# Mutating a minibinder against a Mesorhizobium carrier domain

The target was a carrier domain-containing protein from Mesorhizobium sp.

Target sequence: MGGMKLIREVYTGVDWPLLDSFGEHRPSRLMQDQVTEAIYAAIEEVNLQLPHEQRLEKSLQTRFFGPDGSGLDSLGLVNLIVLVEQKVEEHAGKSISLVNDEVMSLSDSPFESVAKLSNFITSQLQS

Starting binder: MSEFERELLEVAEELSEEEAEEYMELFRRYSPEHFAIGEWRGQPEYIPFLKFLKRLVRAIYRRAR

Predicted structure:
Amino acid sequence: MGGMKLIREVYTGVDWPLLDSFGEHRPSRLMQDQVTEAIYAAIEEVNLQLPHEQRLEKSLQTRFFGPDGSGLDSLGLVNLIVLVEQKVEEHAGKSISLVNDEVMSLSDSPFESVAKLSNFITSQLQS
Amino acid sequence: MSEFERELLEVAEELSEEEAEEYMELFRRYSPEHFAIGEWRGQPEYIPFLKFLKRLVRAIYRRAR
């Protein structure tokens, strides 16, 4: 019984807290949290360049554009995408590209909300 | 015109003559009036314009470092 027994609790891998006392891999949840935080950091920087009334909330439900043209314009979206790519690379150590023919042609656009973007990026990083 | 848009145009003017000509054609074709969110999904010709904007935005952030 060495001094390494600081953690006496054992978590099973089903819907338990993110604490991984087993060394069990919960990479998609941890990765997704890192991706979401990277997106929030990018939103923070974009907001510095937006009028106060156009600033985005840091929330999973935040929409980047709407069916009536509300939200970011094309330049604003590209600015956000560049910053997200930067922050994701900083947090996860992997490069991603979100502006290409495949992604921009998707009918279910990952750019509709923070949650969709986080899910899409996480799946790209784990593929 | 926002400050970010001014920086974008400044970066575009610093490109080589051949690159500047290519990008200025894209700017003329896809002027700011056509930048409504969502238009790229029905008009794939906007994708080259978005790629162009991405290169300019990256250049802005490279200058800031």
């Amino acid at each position: 019984m060495g001094g390494m027994k600081l953690i006496r609790e054992v978590y099973t891998g089903v819907d338990w807290p993110l604490l991984d006392s087993f060394g069990e891999h919960r990479p998609s949840r941890l990765m997704q949290d890192q991706v979401t935080e990277a997106i929030y950091a990018a939103i923070e920087e974009v907001n510095l360049q937006l009028p106060h009334e156009q600033r985005l909330e840091k929330s999973l439900q935040t929409r980047f554009f709407g069916p009536d043209g509300s939200g970011l314009d094309s330049l604003g979206l590209v600015n956000l995408i560049v910053l997200v790519e930067q922050k994701v690379e900083e947090h996860a150590g992997k490069s991603i590209s979100l502006v290409n023919d495949e992604v921009m042609s998707l009918s279910d656009s990952p750019f509709e909300s923070v949650a969709k973007l986080s899910n899409f990026i996480t799946s790209q990083l784990q593929s | 015109m926002s400050e970010f848009e001014r920086e974008l145009l400044e970066v575009a003017e610093e490109l080589s003559e051949e690159e500047a000509e290519e990008y200025m054609e894209l700017f003329r074709r896809y002027s700011p009036e056509h930048f409504a969110i969502g238009e790229w999904r029905g008009q794939p010709e906007y994708i080259p314009f978005l790629k162009f904007l991405k290169r300019l935005v990256r250049a802005i952030y490279r200058r800031a470092r």

Every structure here was predicted, and every statement about binding was inferred from those models rather than measured.

Design 1. The starting binder received Phe35 to Lys, Pro48 to Glu and Lys54 to Arg. Loop residue Phe35 had grazed target Ser74, and Pro48 in helix 3 had no stable contact. Lys54, in the same helix, had met target Val82 and Val99, salt-bridged to Glu85 and hydrogen-bonded to Ser97. Together the mutations were predicted to stabilize the complex, making this design the template, the base for further changes. Lys35 reached target Gly69 and Asp73 and hydrogen-bonded to the Gly71 backbone, while Arg54 kept all but the Ser97 bond. Lysine probably suited that acidic loop, perhaps offsetting Glu48's unfavorable approach to target Asp101.

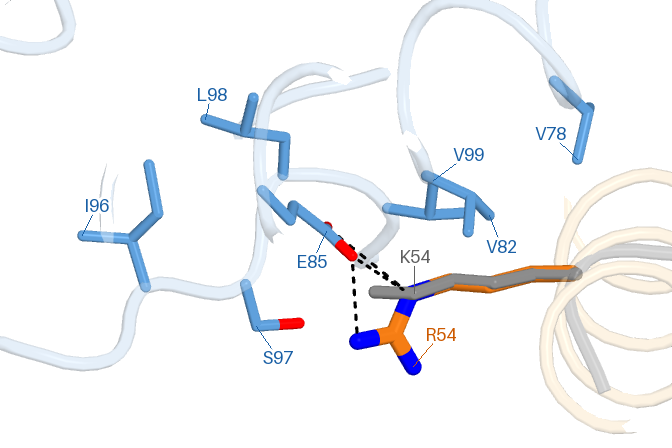
Binder Lys54 to Arg near target Val82, Glu85, Ser97 and Val99, with the old side chain gray, the new one orange and target residues blue. Here and below, any dashes link polar atoms that lie close in one sampled model; the text counts only contacts that most of the models share.

Design 2. Next came Pro32 to Lys, Arg54 to Glu and Arg65 to Tyr. Loop residue Pro32 had rested on target Leu75 with a backbone hydrogen bond, Arg54 had paired with target Glu85, and the terminal Arg65 had no lasting contact. Predicted binding diminished sharply, and the binder could not be placed reliably. Turning a salt bridge into a pair of repelling acids was one likely cause.

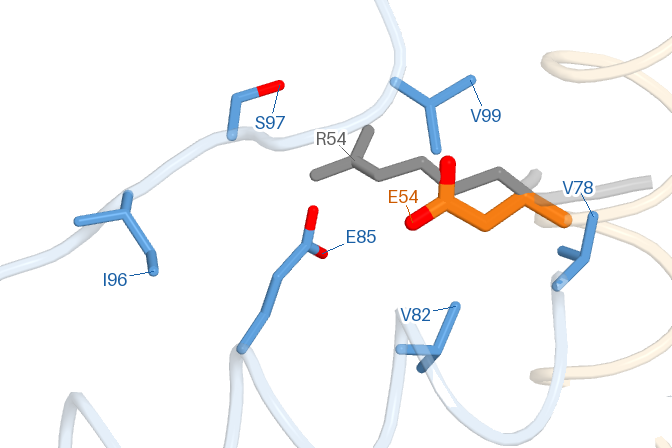
Binder Arg54 to Glu, overlaid on the template's pose, near target Val82, Glu85 and Val99.

Design 3. Helix 3 took Leu50 to Gly and Arg54 to Lys. Leu50 had lain against target Val78, and Arg54 against target Val82, Glu85 and Val99. The pair was predicted to destabilize the complex severely, leaving no trustworthy pose. Since the starting binder had accommodated Lys54, suspicion fell on Gly50, which removed a hydrophobic side chain and may have loosened the helix.

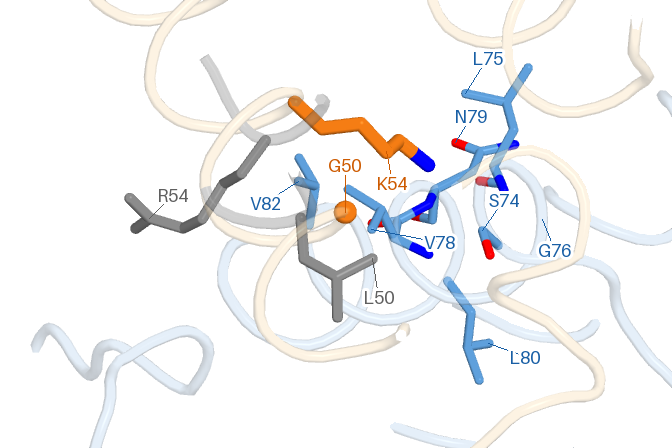
Binder Arg54 to Lys and Leu50 to Gly, overlaid on the template's pose, near target Val78 and Val82.

Design 4. This design combined Tyr46 to Ala, Lys51 to Gln and Tyr61 to Val, all in helix 3. Tyr46 had hydrogen-bonded to target Ser74, and Lys51 had salt-bridged to target Asp101. Tyr61 had hydrogen-bonded to target Gln49 and Asn79 while covering Val82 and Leu83. A steep fall in binding was predicted, with no dependable pose. Removing polar anchors all along the helix could explain it, though their shares could not be separated.

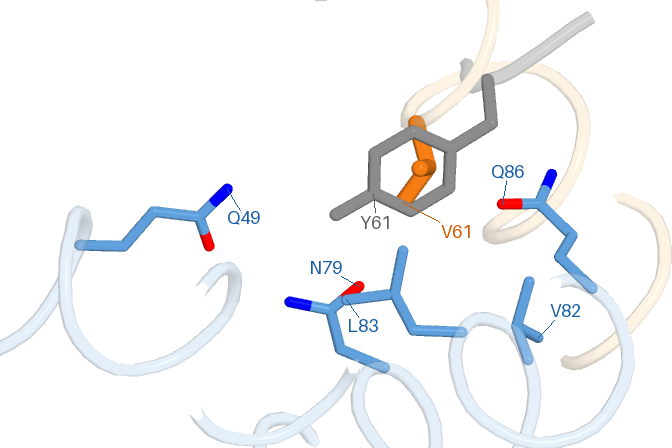
Binder Tyr61 to Val near target Gln49, Asn79, Val82 and Leu83.

Design 5. The mutations were Glu33 to Gly in the loop and Val57 to Thr in helix 3. Glu33 had brushed target Asp73, and Val57 had sat against target Val82. They were predicted to boost binding, and both entered the template. The new residues kept much the same contacts, and binder Phe4 left target Gln49, so the contacts offered no clear explanation. Removing an acid near Asp73 may have helped, while threonine preserved valine's branched shape.

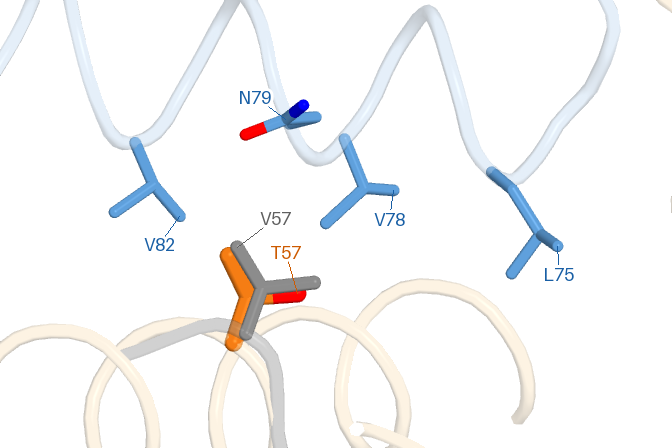
Binder Val57 to Thr near target Val78, Asn79 and Val82.

Design 6. Glu13 to Arg accompanied Ile37 to Gly. Glu13 in helix 1 had no persistent contact, whereas loop residue Ile37 had nestled against target Phe65, Asp73 and Leu77. The complex was predicted to be destabilized. Arg13 found no partner and Gly37 only skimmed Phe65, although binder Ala36 moved onto Phe65 and Leu77, and the binder's His34 backbone bonded to target Ser74. Contacts lost by binder Phe4 and Arg41 may have outweighed those gains.

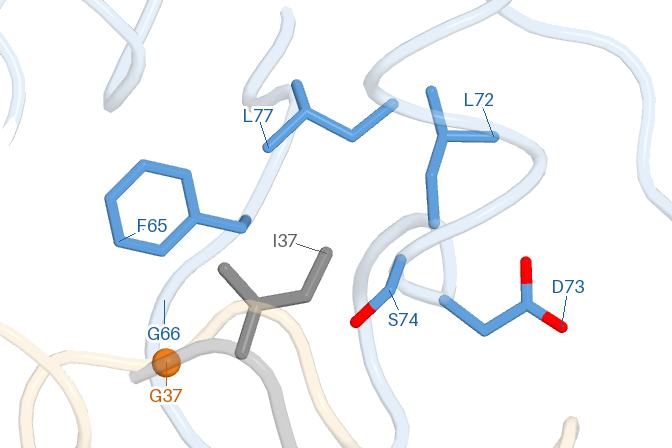
Binder Ile37 to Gly near target Phe65, Asp73 and Leu77.

Design 7. Gly38 to Ser was paired with Arg54 to Lys. Loop residue Gly38 had lightly touched target Phe65, and Arg54 had bridged to Glu85 beside the target's Val82 and Val99. The models predicted diminished binding. Ser38 nevertheless settled against Phe65, and Lys54 kept arginine's partners while regaining target Ser97. The contacts did not explain the decline; the loop may have needed glycine's flexibility, or arginine may have made the better bridge.

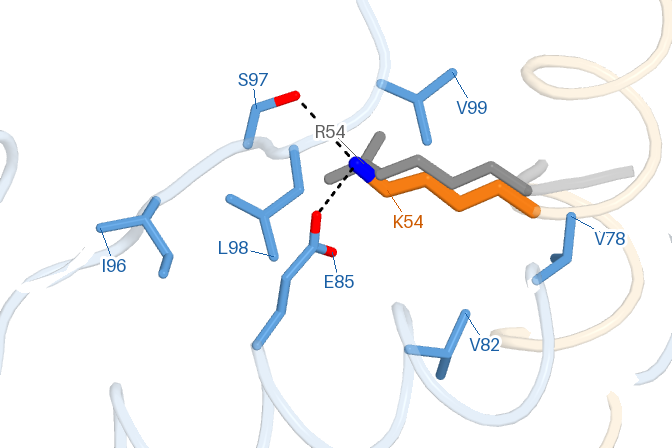
Binder Arg54 to Lys near target Val82, Glu85, Ser97 and Val99.

Design 8. Gly33 to Asn, Leu50 to Tyr and Arg54 to Asn were made together. Gly33 had grazed target Asp73, Leu50 had contacted target Val78 and Met104, and Arg54 had paired with target Glu85. This set was predicted to destabilize the complex greatly, and its placement was uncertain. Tyrosine may have crowded the hydrophobic patch, and neutral asparagine could not supply the salt bridge.

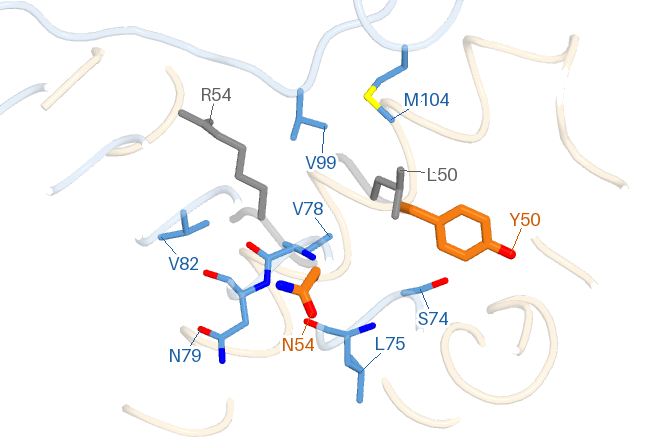
Binder Arg54 to Asn and Leu50 to Tyr, overlaid on the template's pose, near target Val78, Val82 and Met104.

Design 9. Here the changes were Leu8 to Ala and Ile37 to Leu. Leu8 in helix 1 had leaned on target Leu75, and Ile37 on target Phe65, Asp73 and Leu77. Binding was predicted to diminish markedly. Leu37 kept Phe65 and Leu77 and added target Phe111, but Ala8 lost its contact, and binder Phe4 and Glu5 left target Asn79 and Leu75, respectively. Alanine was plausibly too small to keep helix 1 seated.

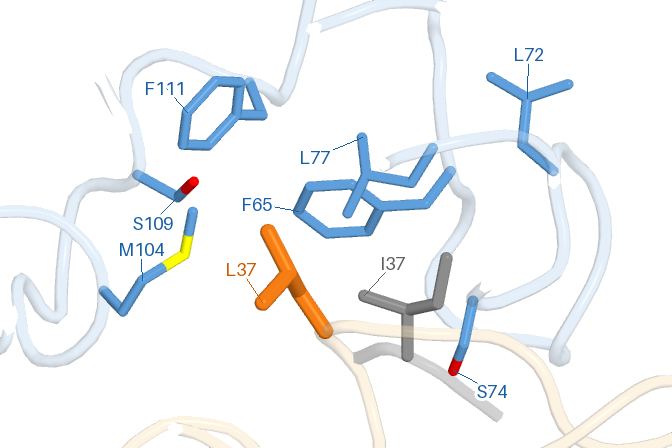
Binder Ile37 to Leu near target Phe65, Leu77 and Phe111.

Design 10. Ile37 to Asn was combined with Leu53 to Gly. Ile37 had met target Phe65, Asp73 and Leu77, while Leu53 in helix 3 had covered target Ser74, Leu75 and Val78. The combination was predicted to stabilize the complex and became the template. Asn37 and Gly53 made only glancing contacts, but binder His34 gained backbone and side-chain hydrogen bonds to Ser74, and binder Glu48 no longer lay near target Asp101. Less bulk may have let the loop settle around Ser74.

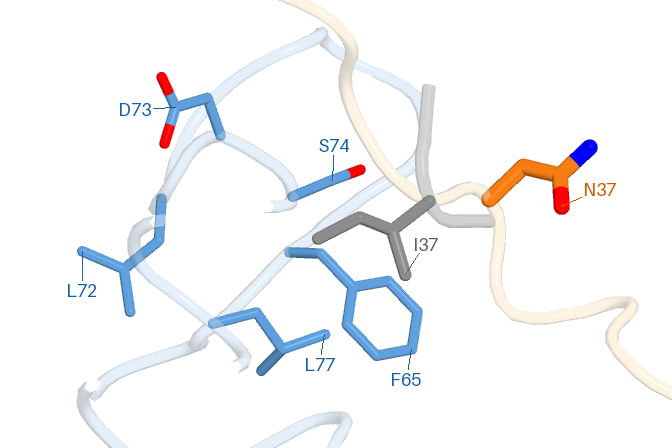
Binder Ile37 to Asn near target Phe65, Asp73, Ser74 and Leu77.

Design 11. The template received Arg41 to Asn, Tyr46 to Ser and Gly53 to Met. Loop residue Arg41 had touched target Ser105, Tyr46 had hydrogen-bonded to target Ser74, and Gly53 had skimmed target Val78. The prediction was a heavily destabilized complex with no reliable arrangement. Serine was probably too short to replace tyrosine, and methionine may have refilled space needed around Ser74.

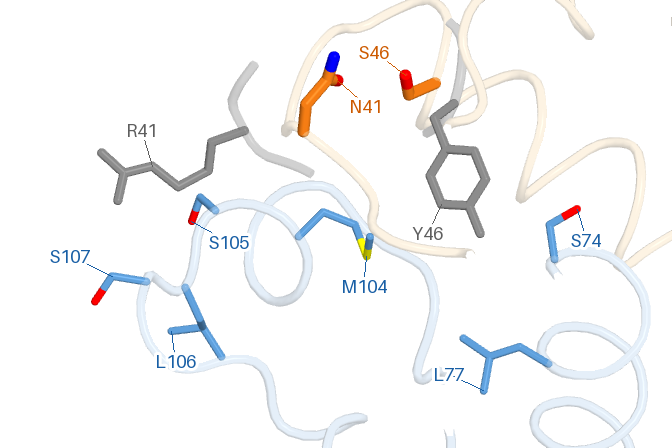
Binder Arg41 to Asn and Tyr46 to Ser near target Ser74, Met104 and Ser105.

Design 12. Gly42 to Pro came with Gly53 to Leu. Loop residue Gly42 had no regular partner, and Gly53 had just reached target Val78. Predicted binding dropped steeply. Leu53 pressed against Val78 and Pro42 brushed target Met104, but binder His34 lost its hydrogen bonds to target Ser74, and binder Glu48 again approached target Asp101. Either leucine's bulk or proline's rigidity could have displaced the loop.

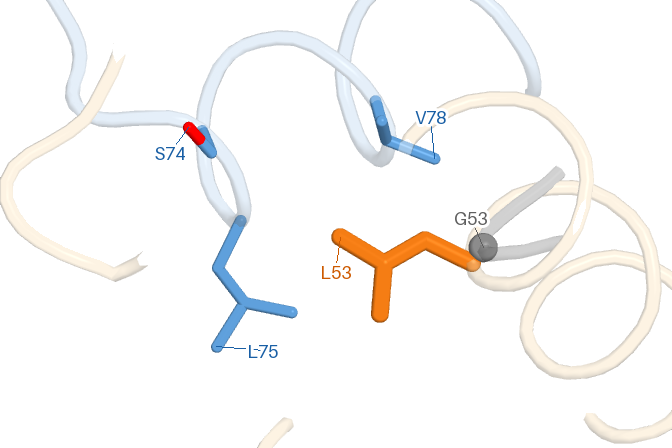
Binder Gly53 to Leu near target Ser74, Leu75 and Val78.

Design 13. This design carried Ser31 to Asn and Arg54 to Met. Loop residue Ser31 had rested on target Leu75, and Arg54 had salt-bridged to target Glu85. The mutations were predicted to diminish binding. Met54 spread across target Val78, Ile81, Val82 and Val99, while Asn31 hardly reached Leu75 and binder Trp40 left target Phe65 and Met104. The extra hydrophobic contact apparently could not make up for these losses and the missing charge.

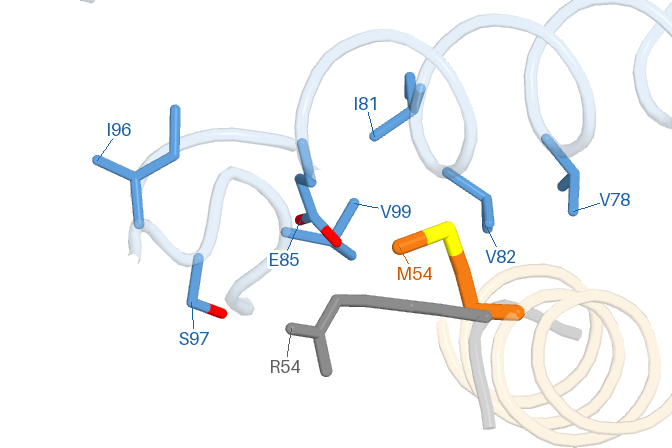
Binder Arg54 to Met near target Val78, Ile81, Val82, Glu85 and Val99.

Design 14. His34 to Val was tested with Gly53 to Leu. Loop residue His34 had held target Ser74 through backbone and side-chain hydrogen bonds, and Gly53 had grazed target Val78. Strong destabilization of the complex was predicted. Leu53 reached target Leu75 and Val78, but Val34 made only fleeting contact, and binder Phe49 left Ser74 and Leu75. As in design 12, leucine coincided with loss of the Ser74 bonds, suggesting that it obstructed the new arrangement.

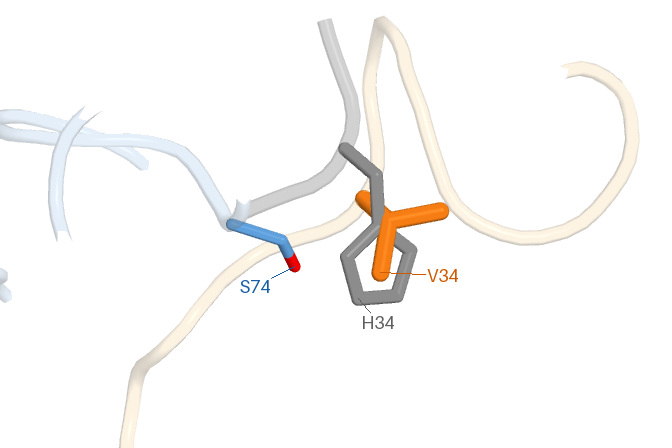
Binder His34 to Val beside target Ser74.

Design 15. Phe4 to Val joined His34 to Lys. Phe4 in helix 1 had lain on target Leu75 and Asn79, and His34 had bonded to target Ser74. These were predicted to diminish binding drastically, and no convincing pose emerged. Valine offered less surface than the aromatic ring, and flexible lysine may have copied histidine's bonding geometry poorly.

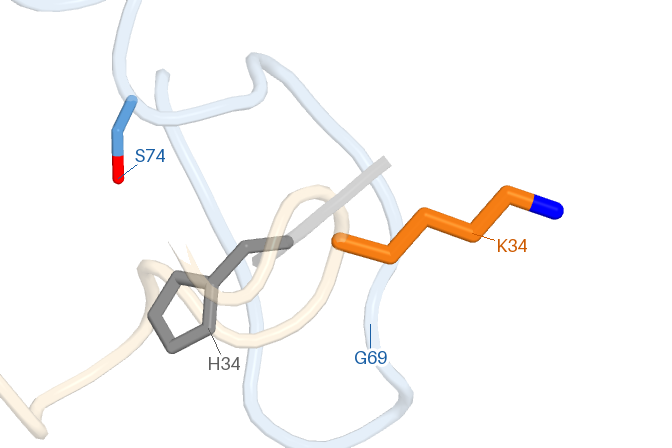
Binder His34 to Lys near target Gly69 and Ser74.

Design 16. The same positions took Phe4 to Ile and His34 to Val, replacing the ring on target Leu75 and Asn79 and the ring bonded to target Ser74. The complex was predicted to be substantially destabilized. Ile4 touched target Gln49 instead, Val34 kept only backbone bonds to Ser74, and binder Trp40 left target Phe65 and Met104. Backbone bonding was apparently not enough with both rings gone.

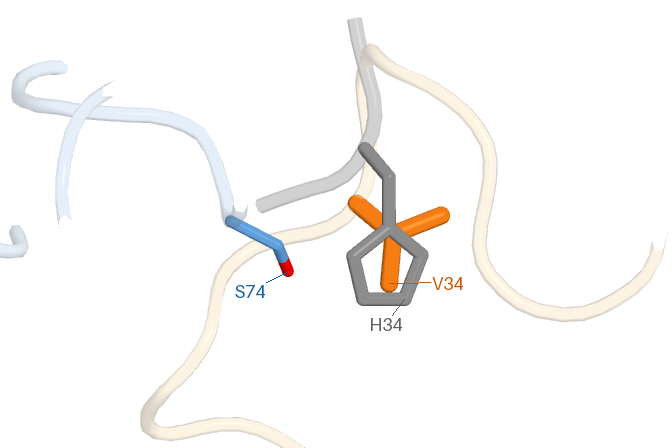
Binder His34 to Val next to target Ser74.

Design 17. Leu8 to Phe was made alongside Tyr61 to Phe. Leu8 had contacted target Leu75, while Tyr61 had hydrogen-bonded to target Gln49 and Asn79 and lain over Val82, Leu83 and Gln86. A large decrease in binding was predicted. Phe61 retained Val82 and Leu83 but had no hydroxyl for the hydrogen bonds. Phe8 lost Leu75, and binder Phe4 and Glu5 shed the same contacts as with Ala8, suggesting that this position needed leucine's particular size.

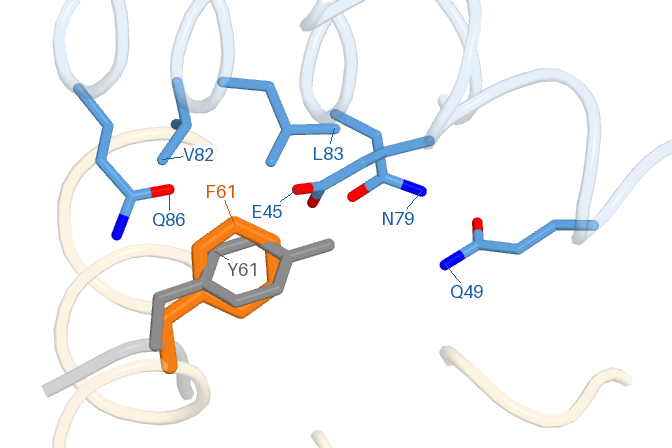
Binder Tyr61 to Phe near target Gln49, Asn79, Val82, Leu83 and Gln86.

Design 18. The mutations were Phe4 to Tyr and Leu50 to Ile. Phe4 had covered target Leu75 and Asn79, and Leu50 had touched target Met104. Predicted binding was essentially unchanged, and the template was retained. Tyr4 preserved the ring's contacts and Ile50 added target Val78 and Val99, while binder Lys35 lost target Gly71 and Asp73, and binder Trp40 lost target Phe65. Gains and losses may have balanced.

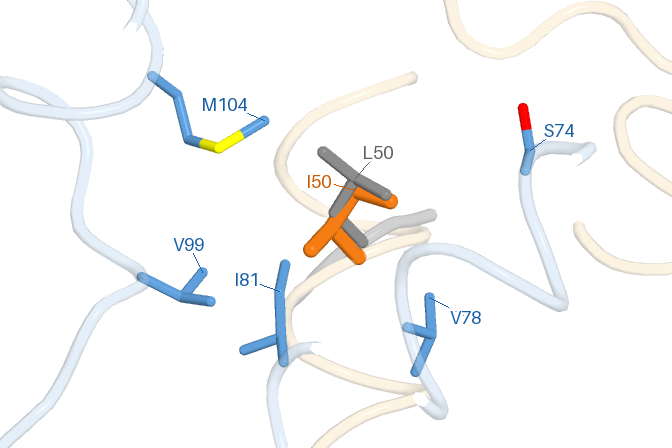
Binder Leu50 to Ile near target Val78, Val99 and Met104.

Design 10 was the best overall, with a confidently modelled interface and far stronger predicted binding than the start. It carried Glu33 to Gly, Phe35 to Lys, Ile37 to Asn, Pro48 to Glu, Leu53 to Gly, Lys54 to Arg and Val57 to Thr.

Final binder: MSEFERELLEVAEELSEEEAEEYMELFRRYSPGHKANGEWRGQPEYIEFLKFGRRLTRAIYRRAR

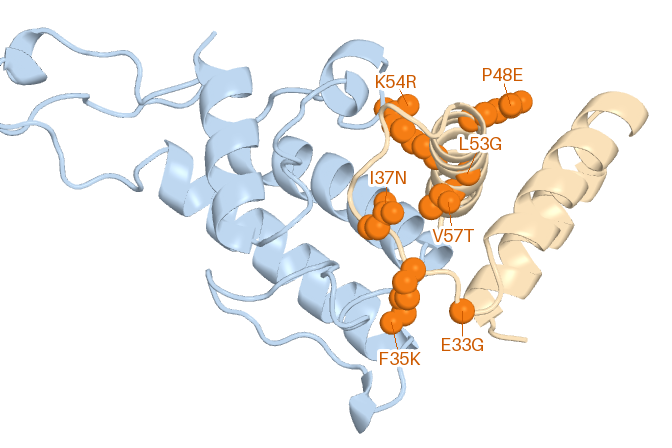
The final complex, with the target pale blue, the binder pale orange and side chains that differ from the start as orange spheres.

Because mutations always came in groups, preferences at single positions remained inferences. The predictions favored a binder that surrounded target Ser74 and Leu75, with hydrogen bonds to the serine from His34 and Tyr46, and with Leu8 and an aromatic residue at position 4 against the leucine. Binder Lys35 suited the target's loop around Asp73, and binder Trp40 covered target Phe65 and Met104.

Along binder helix 3, the predictions favored leucine or isoleucine at position 50 near target Met104, and positive charges at 51, 54 and 58 facing target Asp101 and Glu85. They also favored tyrosine at 61, whose ring covered target Val82 and Leu83 while its hydroxyl reached Gln49 and Asn79. They argued against removing the charge at binder position 54, stripping these rings and hydroxyls, resizing Leu8, or restoring bulk at 53 once His34 had engaged target Ser74.